Engineer: This site on the 3H domain-containing protein from Roseburia inulinivorans mixes oily helix and strand surfaces with polar loops. How does a minibinder cover the oily parts while satisfying the polar ones?

The target is: MIVQDIALLRATNKNILSTNKGYFLYNPGKGPQKPKRSFCVQHTTEQMQDELYTIVDYGGKVLDAVVEHDIYGQITVDLMLCNRMDVDEFMERIRKSKSQPLNVLTGGKHWHTVEADTEPMLQVIGEKLREKGYLQE

The starting binder, 73 residues long, is: SSEREQIREVLEFLLKIIEEIEEKVPSEAARQFKEYLKEALEDPDIDPADLIWAIINLAGALEELEKEAEESG

Backbone model:
Amino acid sequence: MIVQDIALLRATNKNILSTNKGYFLYNPGKGPQKPKRSFCVQHTTEQMQDELYTIVDYGGKVLDAVVEHDIYGQITVDLMLCNRMDVDEFMERIRKSKSQPLNVLTGGKHWHTVEADTEPMLQVIGEKLREKGYLQE
Amino acid sequence: SSEREQIREVLEFLLKIIEEIEEKVPSEAARQFKEYLKEALEDPDIDPADLIWAIINLAGALEELEKEAEESG
Repeated sequence: MIVQDIALLRATNKNILSTNKGYFLYNPGKGPQKPKRSFCVQHTTEQMQDELYTIVDYGGKVLDAVVEHDIYGQITVDLMLCNRMDVDEFMERIRKSKSQPLNVLTGGKHWHTVEADTEPMLQVIGEKLREKGYLQE
Repeated sequence: SSEREQIREVLEFLLKIIEEIEEKVPSEAARQFKEYLKEALEDPDIDPADLIWAIINLAGALEELEKEAEESG
């Protein structure tokens, strides 16, 4: 059964994933903290660039990407996208590593921690993501 | 140096997961994603973008598997 095989594999690698998640997430900066909010999003992988552009265009900094499921737990990967150039480099890196053509998988539900200078900026970002249909509520 | 090895270990874990999913829910997209993981694992300059792409697509593939299981029940 695939679920049992995945659960066993996750248990075998749990310390590696937890260490990777713990080290990247549990060492937050010690300086002044700007407002942050976690947005749950889902979209096609073709829409990923526009989703990330939306966040950075309204002053958000994308700090990570997070997925969670009972089978594999929570996986958090640090990111740092502040502007369209950062998003472009991120998207180009993904495309570089693939054989073409790739039909896009429907992207799964995932979260981004977004930092902005003010809470109203985070509110606007959420509204824009909702308008585009990316926000999961 | 050690960060790249940690990324590779996670990608290897995800590869095993997608191989199991593909056996239950075959699709061209899952096959292409599996090939992406294999190529990423051979890339000496692997970085966090590869992992983020991988985890988002894994979540999507698992959602598809769960839909197939509900439909066949």

Analyst: It starts with its third helix against the target's strands and its other helices alongside. All structures and binding effects here come from computation, not measurement.

Engineer: Describe how the variant with P to K at position 48 binds compared with the starting baseline.

Analyst: It is predicted to bind more tightly. In the binder's third helix, proline only grazes target V77 and D78. Lysine rests against V77 and hydrogen-bonds to the D78 backbone, plausibly securing the helix to the strand. This becomes the baseline.

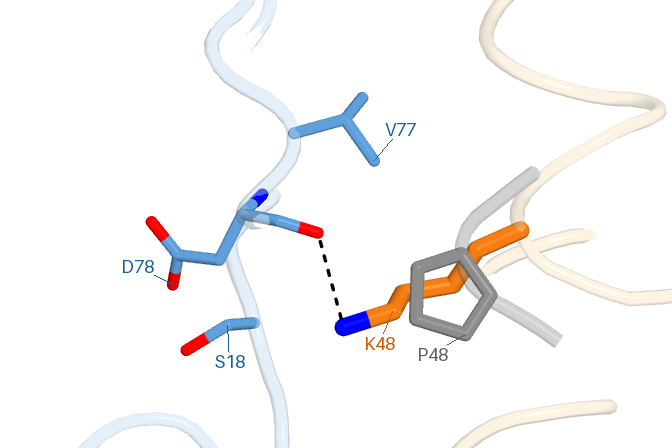
P to K at position 48, with the old side chain gray, the new one orange, and target S18, V77 and D78 blue. In every panel, a dashed line is a polar contact in that particular model; only those that persist from model to model count as bonds in the text.

Engineer: Is binding diminished with I to Y at position 52 plus I to L at 55?

Analyst: No, predicted binding is about the same. In the third helix, tyrosine gives up target V77 and L79 but reaches M48 and hydrogen-bonds to H110 and H112. Leucine keeps isoleucine's contacts with target V67 and I75. Gains and losses may cancel, and the baseline stays.

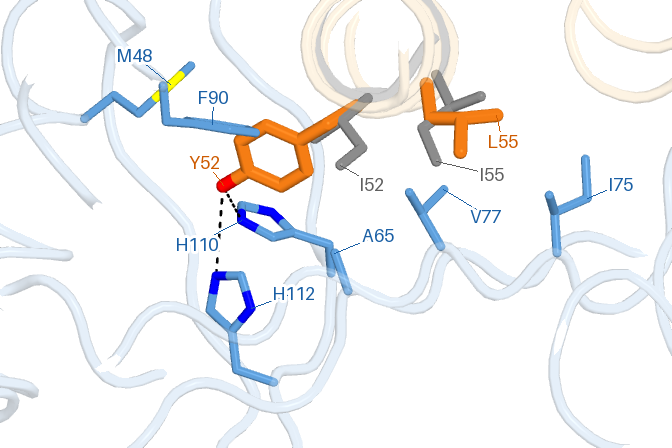
I to Y at 52 and I to L at 55, with target M48, I75, V77, H110 and H112.

Engineer: Does G to A at position 60 reduce binding?

Analyst: Yes, the prediction is weaker. Glycine in the third helix skims the target's T106 to G108 loop. The added methyl meets target G107, while binder E63 loses G108, suggesting little spare room.

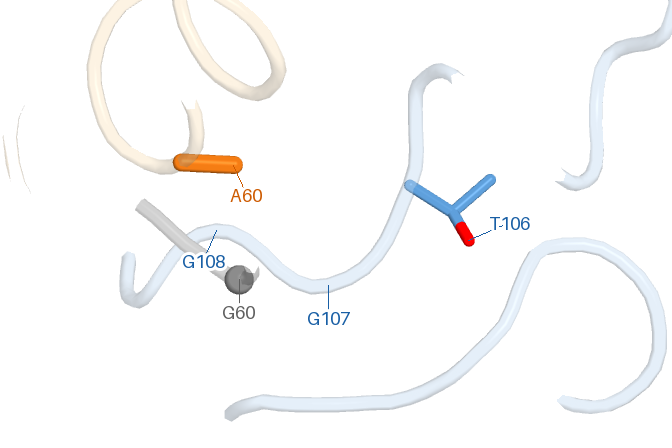
G to A at 60, with target T106, G107 and G108.

Engineer: After F to R at position 13 and W to M at 53, how well does it bind?

Analyst: Better than before, by prediction. In the first helix, position 13 trades target L9 and Y72 for I16. In the third, the slimmer methionine keeps target M48 and I94 but releases T45. These contacts don't explain the gain, and neither edit can take sole credit. Both enter the baseline.

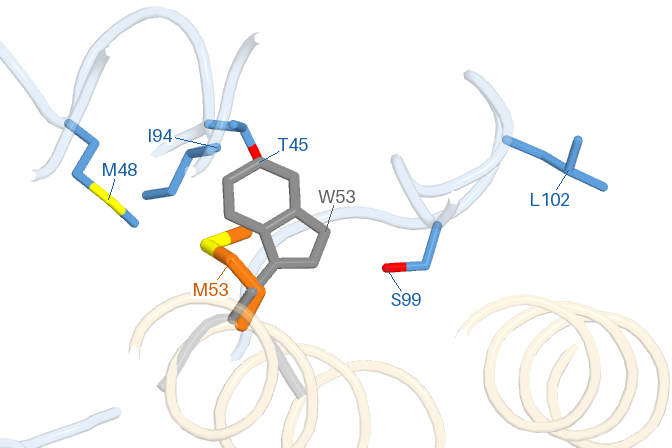
W to M at 53, with target T45, M48 and I94.

Engineer: Is E to D at position 20 a gain-of-affinity edit?

Analyst: Yes, predicted affinity improves. Glutamate in the first helix has no lasting partner, whereas the shorter aspartate lies against target Y72 and hydrogen-bonds to it. The binder repositions, and its R13 now lies on target I75 and hydrogen-bonds to the Y72 and Q74 backbone. That network probably explains the gain. This is the new baseline.

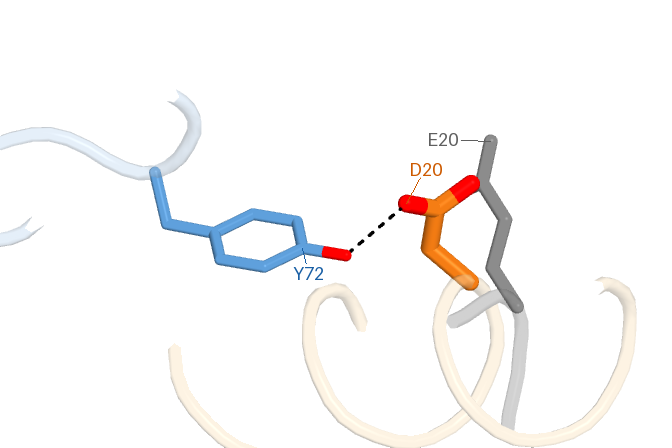
E to D at 20, with target Y72.

Engineer: Describe how I to Y at position 52, alone, compares with this baseline.

Analyst: It is predicted to bind more weakly. Tyrosine loses target V77, adds M48 and H112, and hydrogen-bonds to H110, but the binder shifts and its R13 network disappears. The ring seemed tolerable earlier, alongside L55, yet may be too bulky for this arrangement.

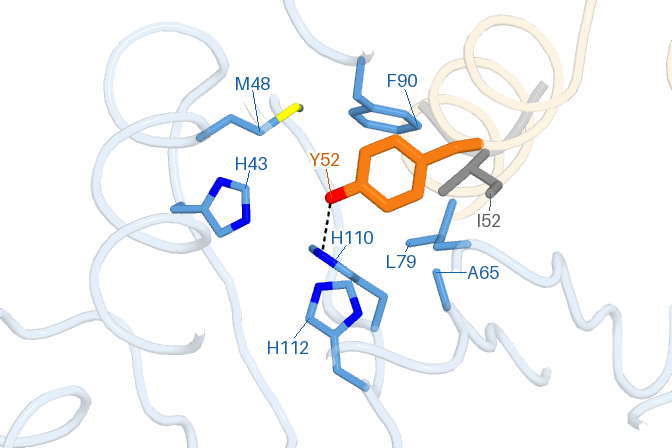
I to Y at 52, the old binder overlaid on the new pose, with target M48, H110 and H112.

Engineer: Is binding diminished by L to V at position 51?

Analyst: Yes, sharply, in the prediction. Both third-helix side chains touch target V77, but the binder moves, its D20 leaving target Y72 and its R13 leaving I75. Valine is shorter and less comfortable in helices, which may alter the seating.

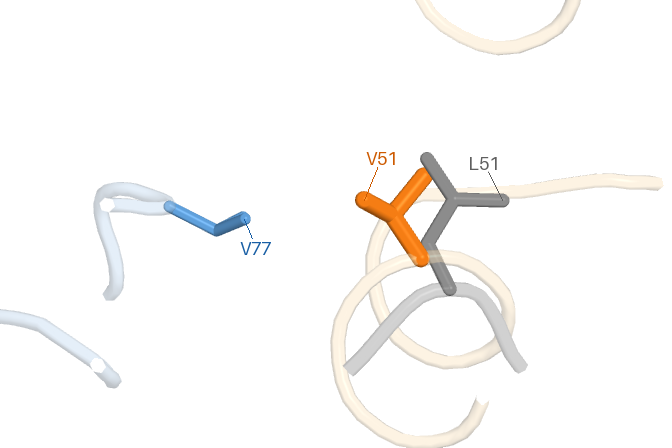
L to V at 51, the old binder overlaid on the new pose, with target V77.

Engineer: Does I to M at position 55 reduce binding?

Analyst: Yes, predicted binding falls steeply. Methionine keeps target V67 and I75 and adds A65, V66 and V77, yet the binder shifts and loses its R13 network. The longer chain may gain local contact at the expense of overall fit.

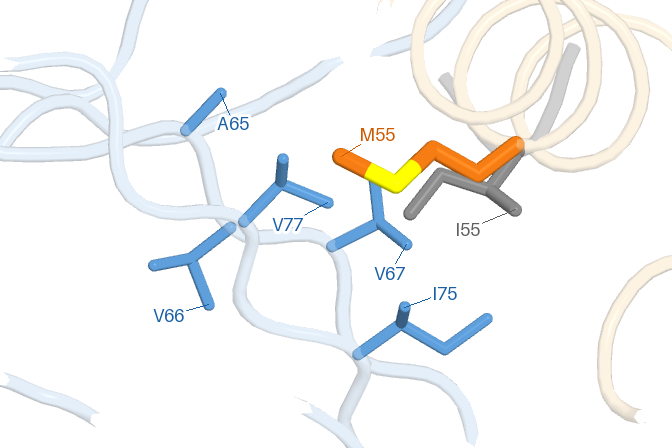
I to M at 55, the old binder overlaid on the new pose, with target A65, V66, V67, I75 and V77.

Engineer: After D to G at position 20, how well does it bind?

Analyst: Probably less well than the baseline. Glycine has no side chain to hold target Y72 and merely brushes L9. The binder moves and its R13 network goes too, supporting the idea that D20 and R13 work together.

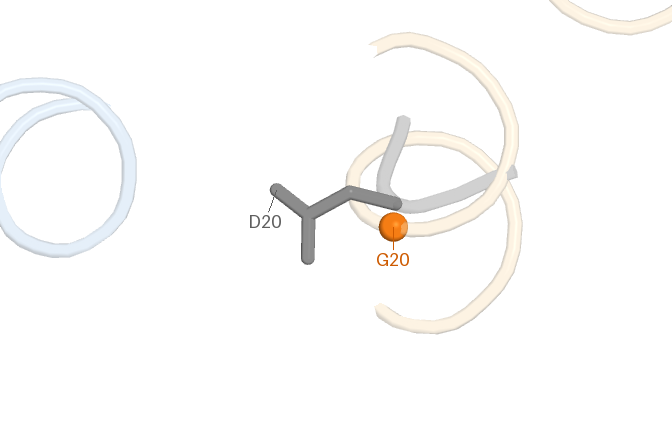
D to G at 20, the old binder overlaid on the new pose, with no target residue near enough to draw.

Engineer: Does affinity gain from L to M at position 14 with E to R at 19?

Analyst: No, predicted affinity drops. In the first helix, methionine settles on target I75, which leucine hardly reaches, and position 19 has no stable partner either way. On the second helix, binder Q32 and F33 lose target P101, and Y36 loses its hydrogen bond to Q100. Those losses may matter, but I can't assign them to either edit.

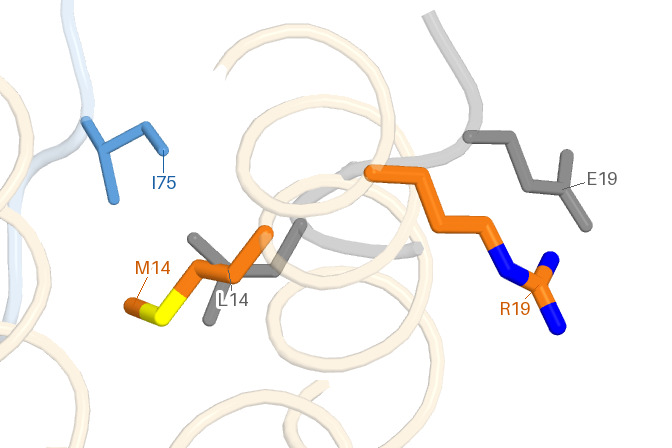
L to M at 14 and E to R at 19, with target I75.

Engineer: Describe how L to V at position 51 with G to A at 60 compares with the baseline.

Analyst: It is predicted to bind far more weakly. Valine scarcely reaches target V77, alanine only skims G107 and G108, and binder D20 loses target Y72. Each edit is unfavorable separately, and pairing them rescues nothing.

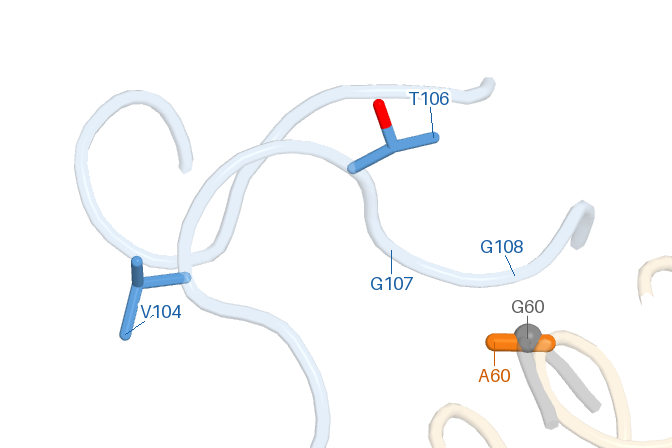
G to A at 60, with target V104, T106, G107 and G108.

Engineer: Is binding diminished with F to L at position 33 and I to L at 55?

Analyst: Yes, the computed binding is diminished. The second-helix phenylalanine covers target P101 and L102, while its replacement just grazes L102, and binder Y36 loses target Q100. L55 adds target A65 and V66. Losing the ring's broad surface is a plausible cause, though this pair doesn't isolate it.

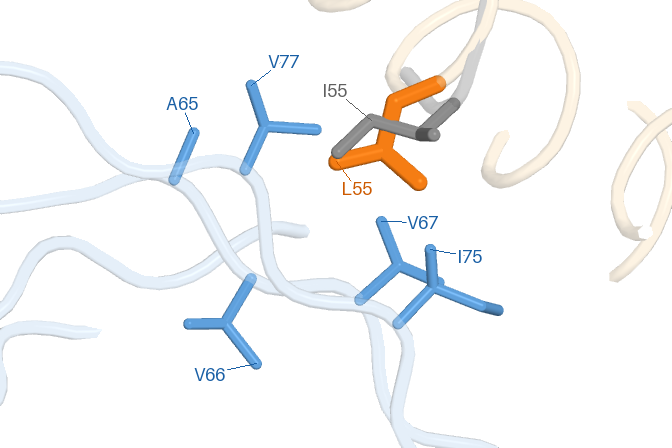
I to L at 55, with target A65, V66, V67, I75 and V77.

Engineer: Does I to Y at position 52 with E to D at 66 reduce binding?

Analyst: Yes, greatly, as modelled. Tyrosine again loses target V77 and bonds to H110, and the binder's R13 network goes as it shifts. At the third helix's far end, aspartate retains glutamate's hydrogen bond to target H69, so the contacts don't explain why this fares worse than tyrosine alone.

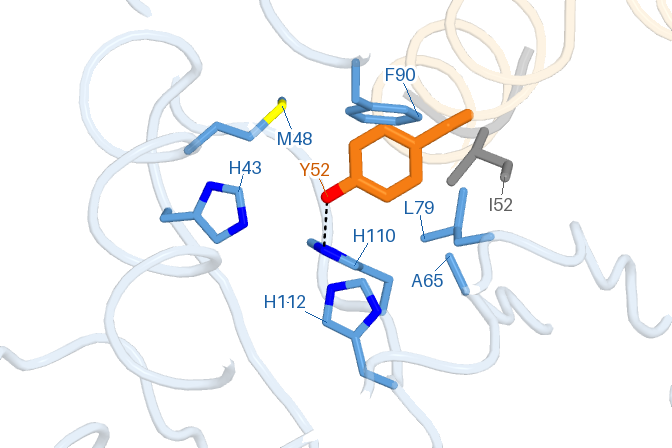
I to Y at 52, the old binder overlaid on the new pose, with target M48, F90, H110 and H112.

Engineer: After F to L at position 33 alone, how well does it bind?

Analyst: Probably far less well. Leucine again loses target P101 and most contact with L102, and now the binder shifts and its R13 network breaks. The ring appears important in itself. L55 may soften its loss, since that pair suffers less.

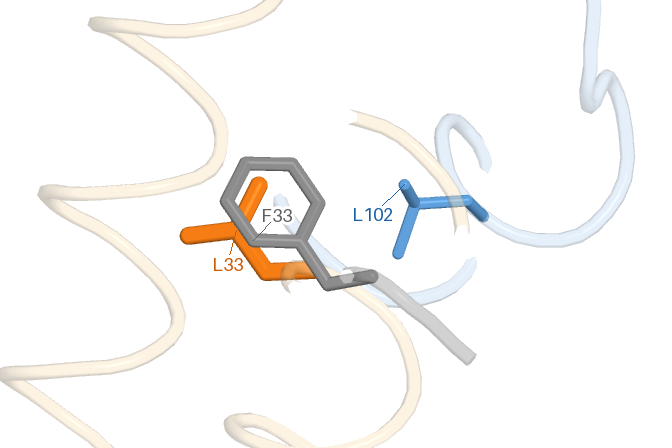
F to L at 33, the old binder overlaid on the new pose, with target L102.

Engineer: Is Q to S at position 6 a gain-of-affinity edit?

Analyst: No, predicted affinity falls a long way. Glutamine, early in the first helix, touches and hydrogen-bonds to target D78. Serine seems too short to reach it, and the binder moves, losing its R13 network.

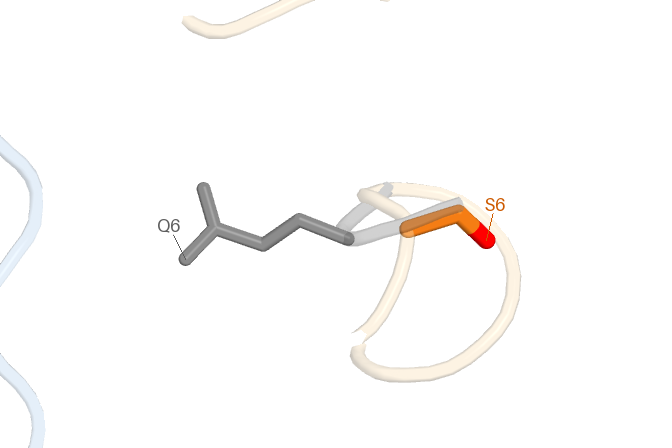
Q to S at 6, the old binder overlaid on the new pose, with no target residue near enough to draw.

Engineer: Describe how Q to R at position 6 with I to Y at 52 compares with the baseline.

Analyst: It is predicted to bind more weakly. Arginine could in principle pair with target D78, but lies against Y23 instead. Tyrosine again bonds to target H110, and the first helix finds other partners, binder R13 moving to target N20. Tyrosine alone is also unfavorable, so arginine's share is unclear.

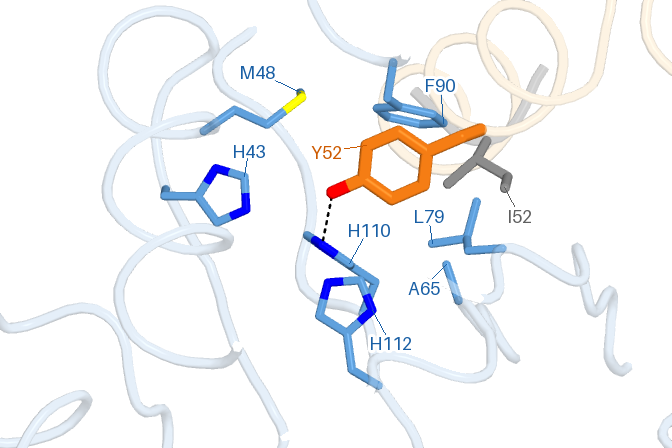
I to Y at 52, the old binder overlaid on the new pose, with target M48, L79, H110 and H112.

Engineer: Is binding diminished by K to L at position 48?

Analyst: Yes, markedly, in the prediction. Leucine keeps target V77 but loses D78 and its backbone hydrogen bond. The binder shifts, loosening its second helix from target Q100 and P101. As with proline, a nonpolar side chain seems insufficient here.

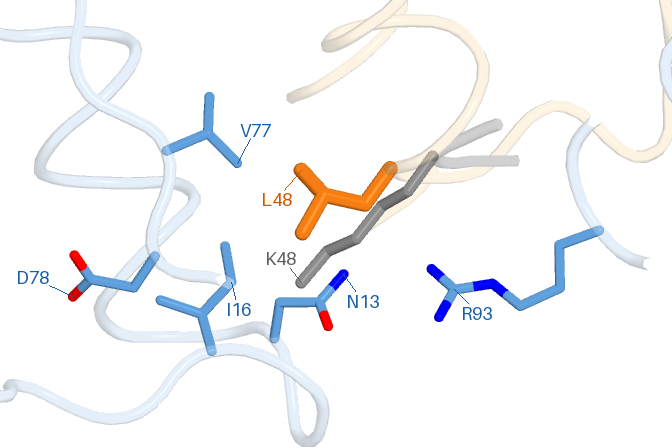
K to L at 48, the old binder overlaid on the new pose, with target V77, D78 and R93.

Engineer: Does V to S at position 10 with Y to F at 36 reduce binding?

Analyst: Yes, predicted binding is much weaker. In the first helix, serine gives up valine's oily contact with target I75. In the second, phenylalanine lacks tyrosine's hydroxyl, loses the hydrogen bond to target Q100, and moves from Q100 and P101 to S99. The binder shifts and its R13 network goes. Either edit could be responsible.

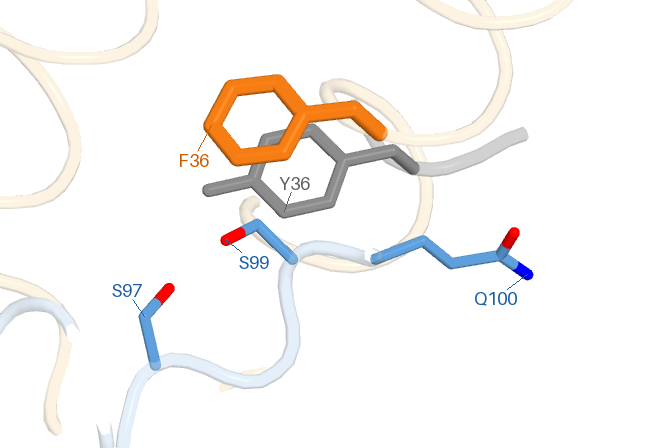
Y to F at 36, the old binder overlaid on the new pose, with target S97, S99 and Q100.

Engineer: Which design is best overall?

Analyst: The baseline carrying R13, D20, K48 and M53. It is predicted to bind far better than the start, with a confidently modelled interface.

Its sequence is: SSEREQIREVLERLLKIIEDIEEKVPSEAARQFKEYLKEALEDPDIDKADLIMAIINLAGALEELEKEAEESG

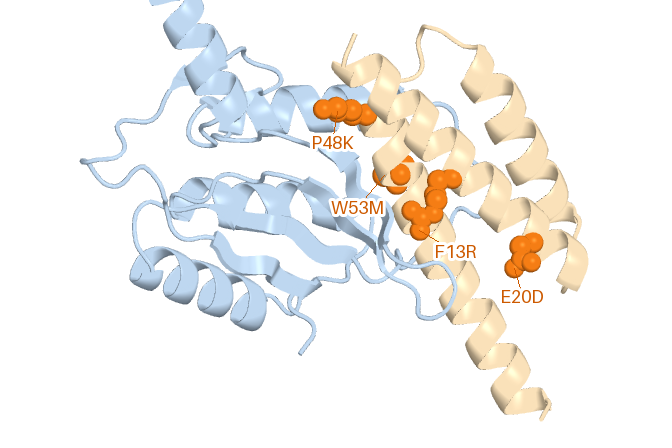
The final complex, with the target pale blue, the binder pale orange, and side chains that differ from the start as orange spheres.

Engineer: What does this target want from a binder?

Analyst: The predictions favor a snug hydrophobic center on the third helix: binder L51 on target V77, I52 among A65, V77, L79 and F90, and I55 on V67 and I75. Glycine at binder position 60 seems to leave room for the target's loop.

Around that, they favor polar groups of the right reach: binder Q6 and K48 at target D78, D20 at Y72, and R13 along the Y72 and Q74 backbone. On the other flank they favor an aromatic ring at binder position 33 over target P101 and L102. Binder V10, Y36 and M53 fit the modelled interface, though no variant isolates them.

They disfavor shrinking binder positions 6, 33 or 51, removing the polar group at 20 or 48, and putting tyrosine at 52, methionine at 55 or alanine at 60 in this design. Extra local contacts tend not to pay when they cost the first helix its hold around target Y72.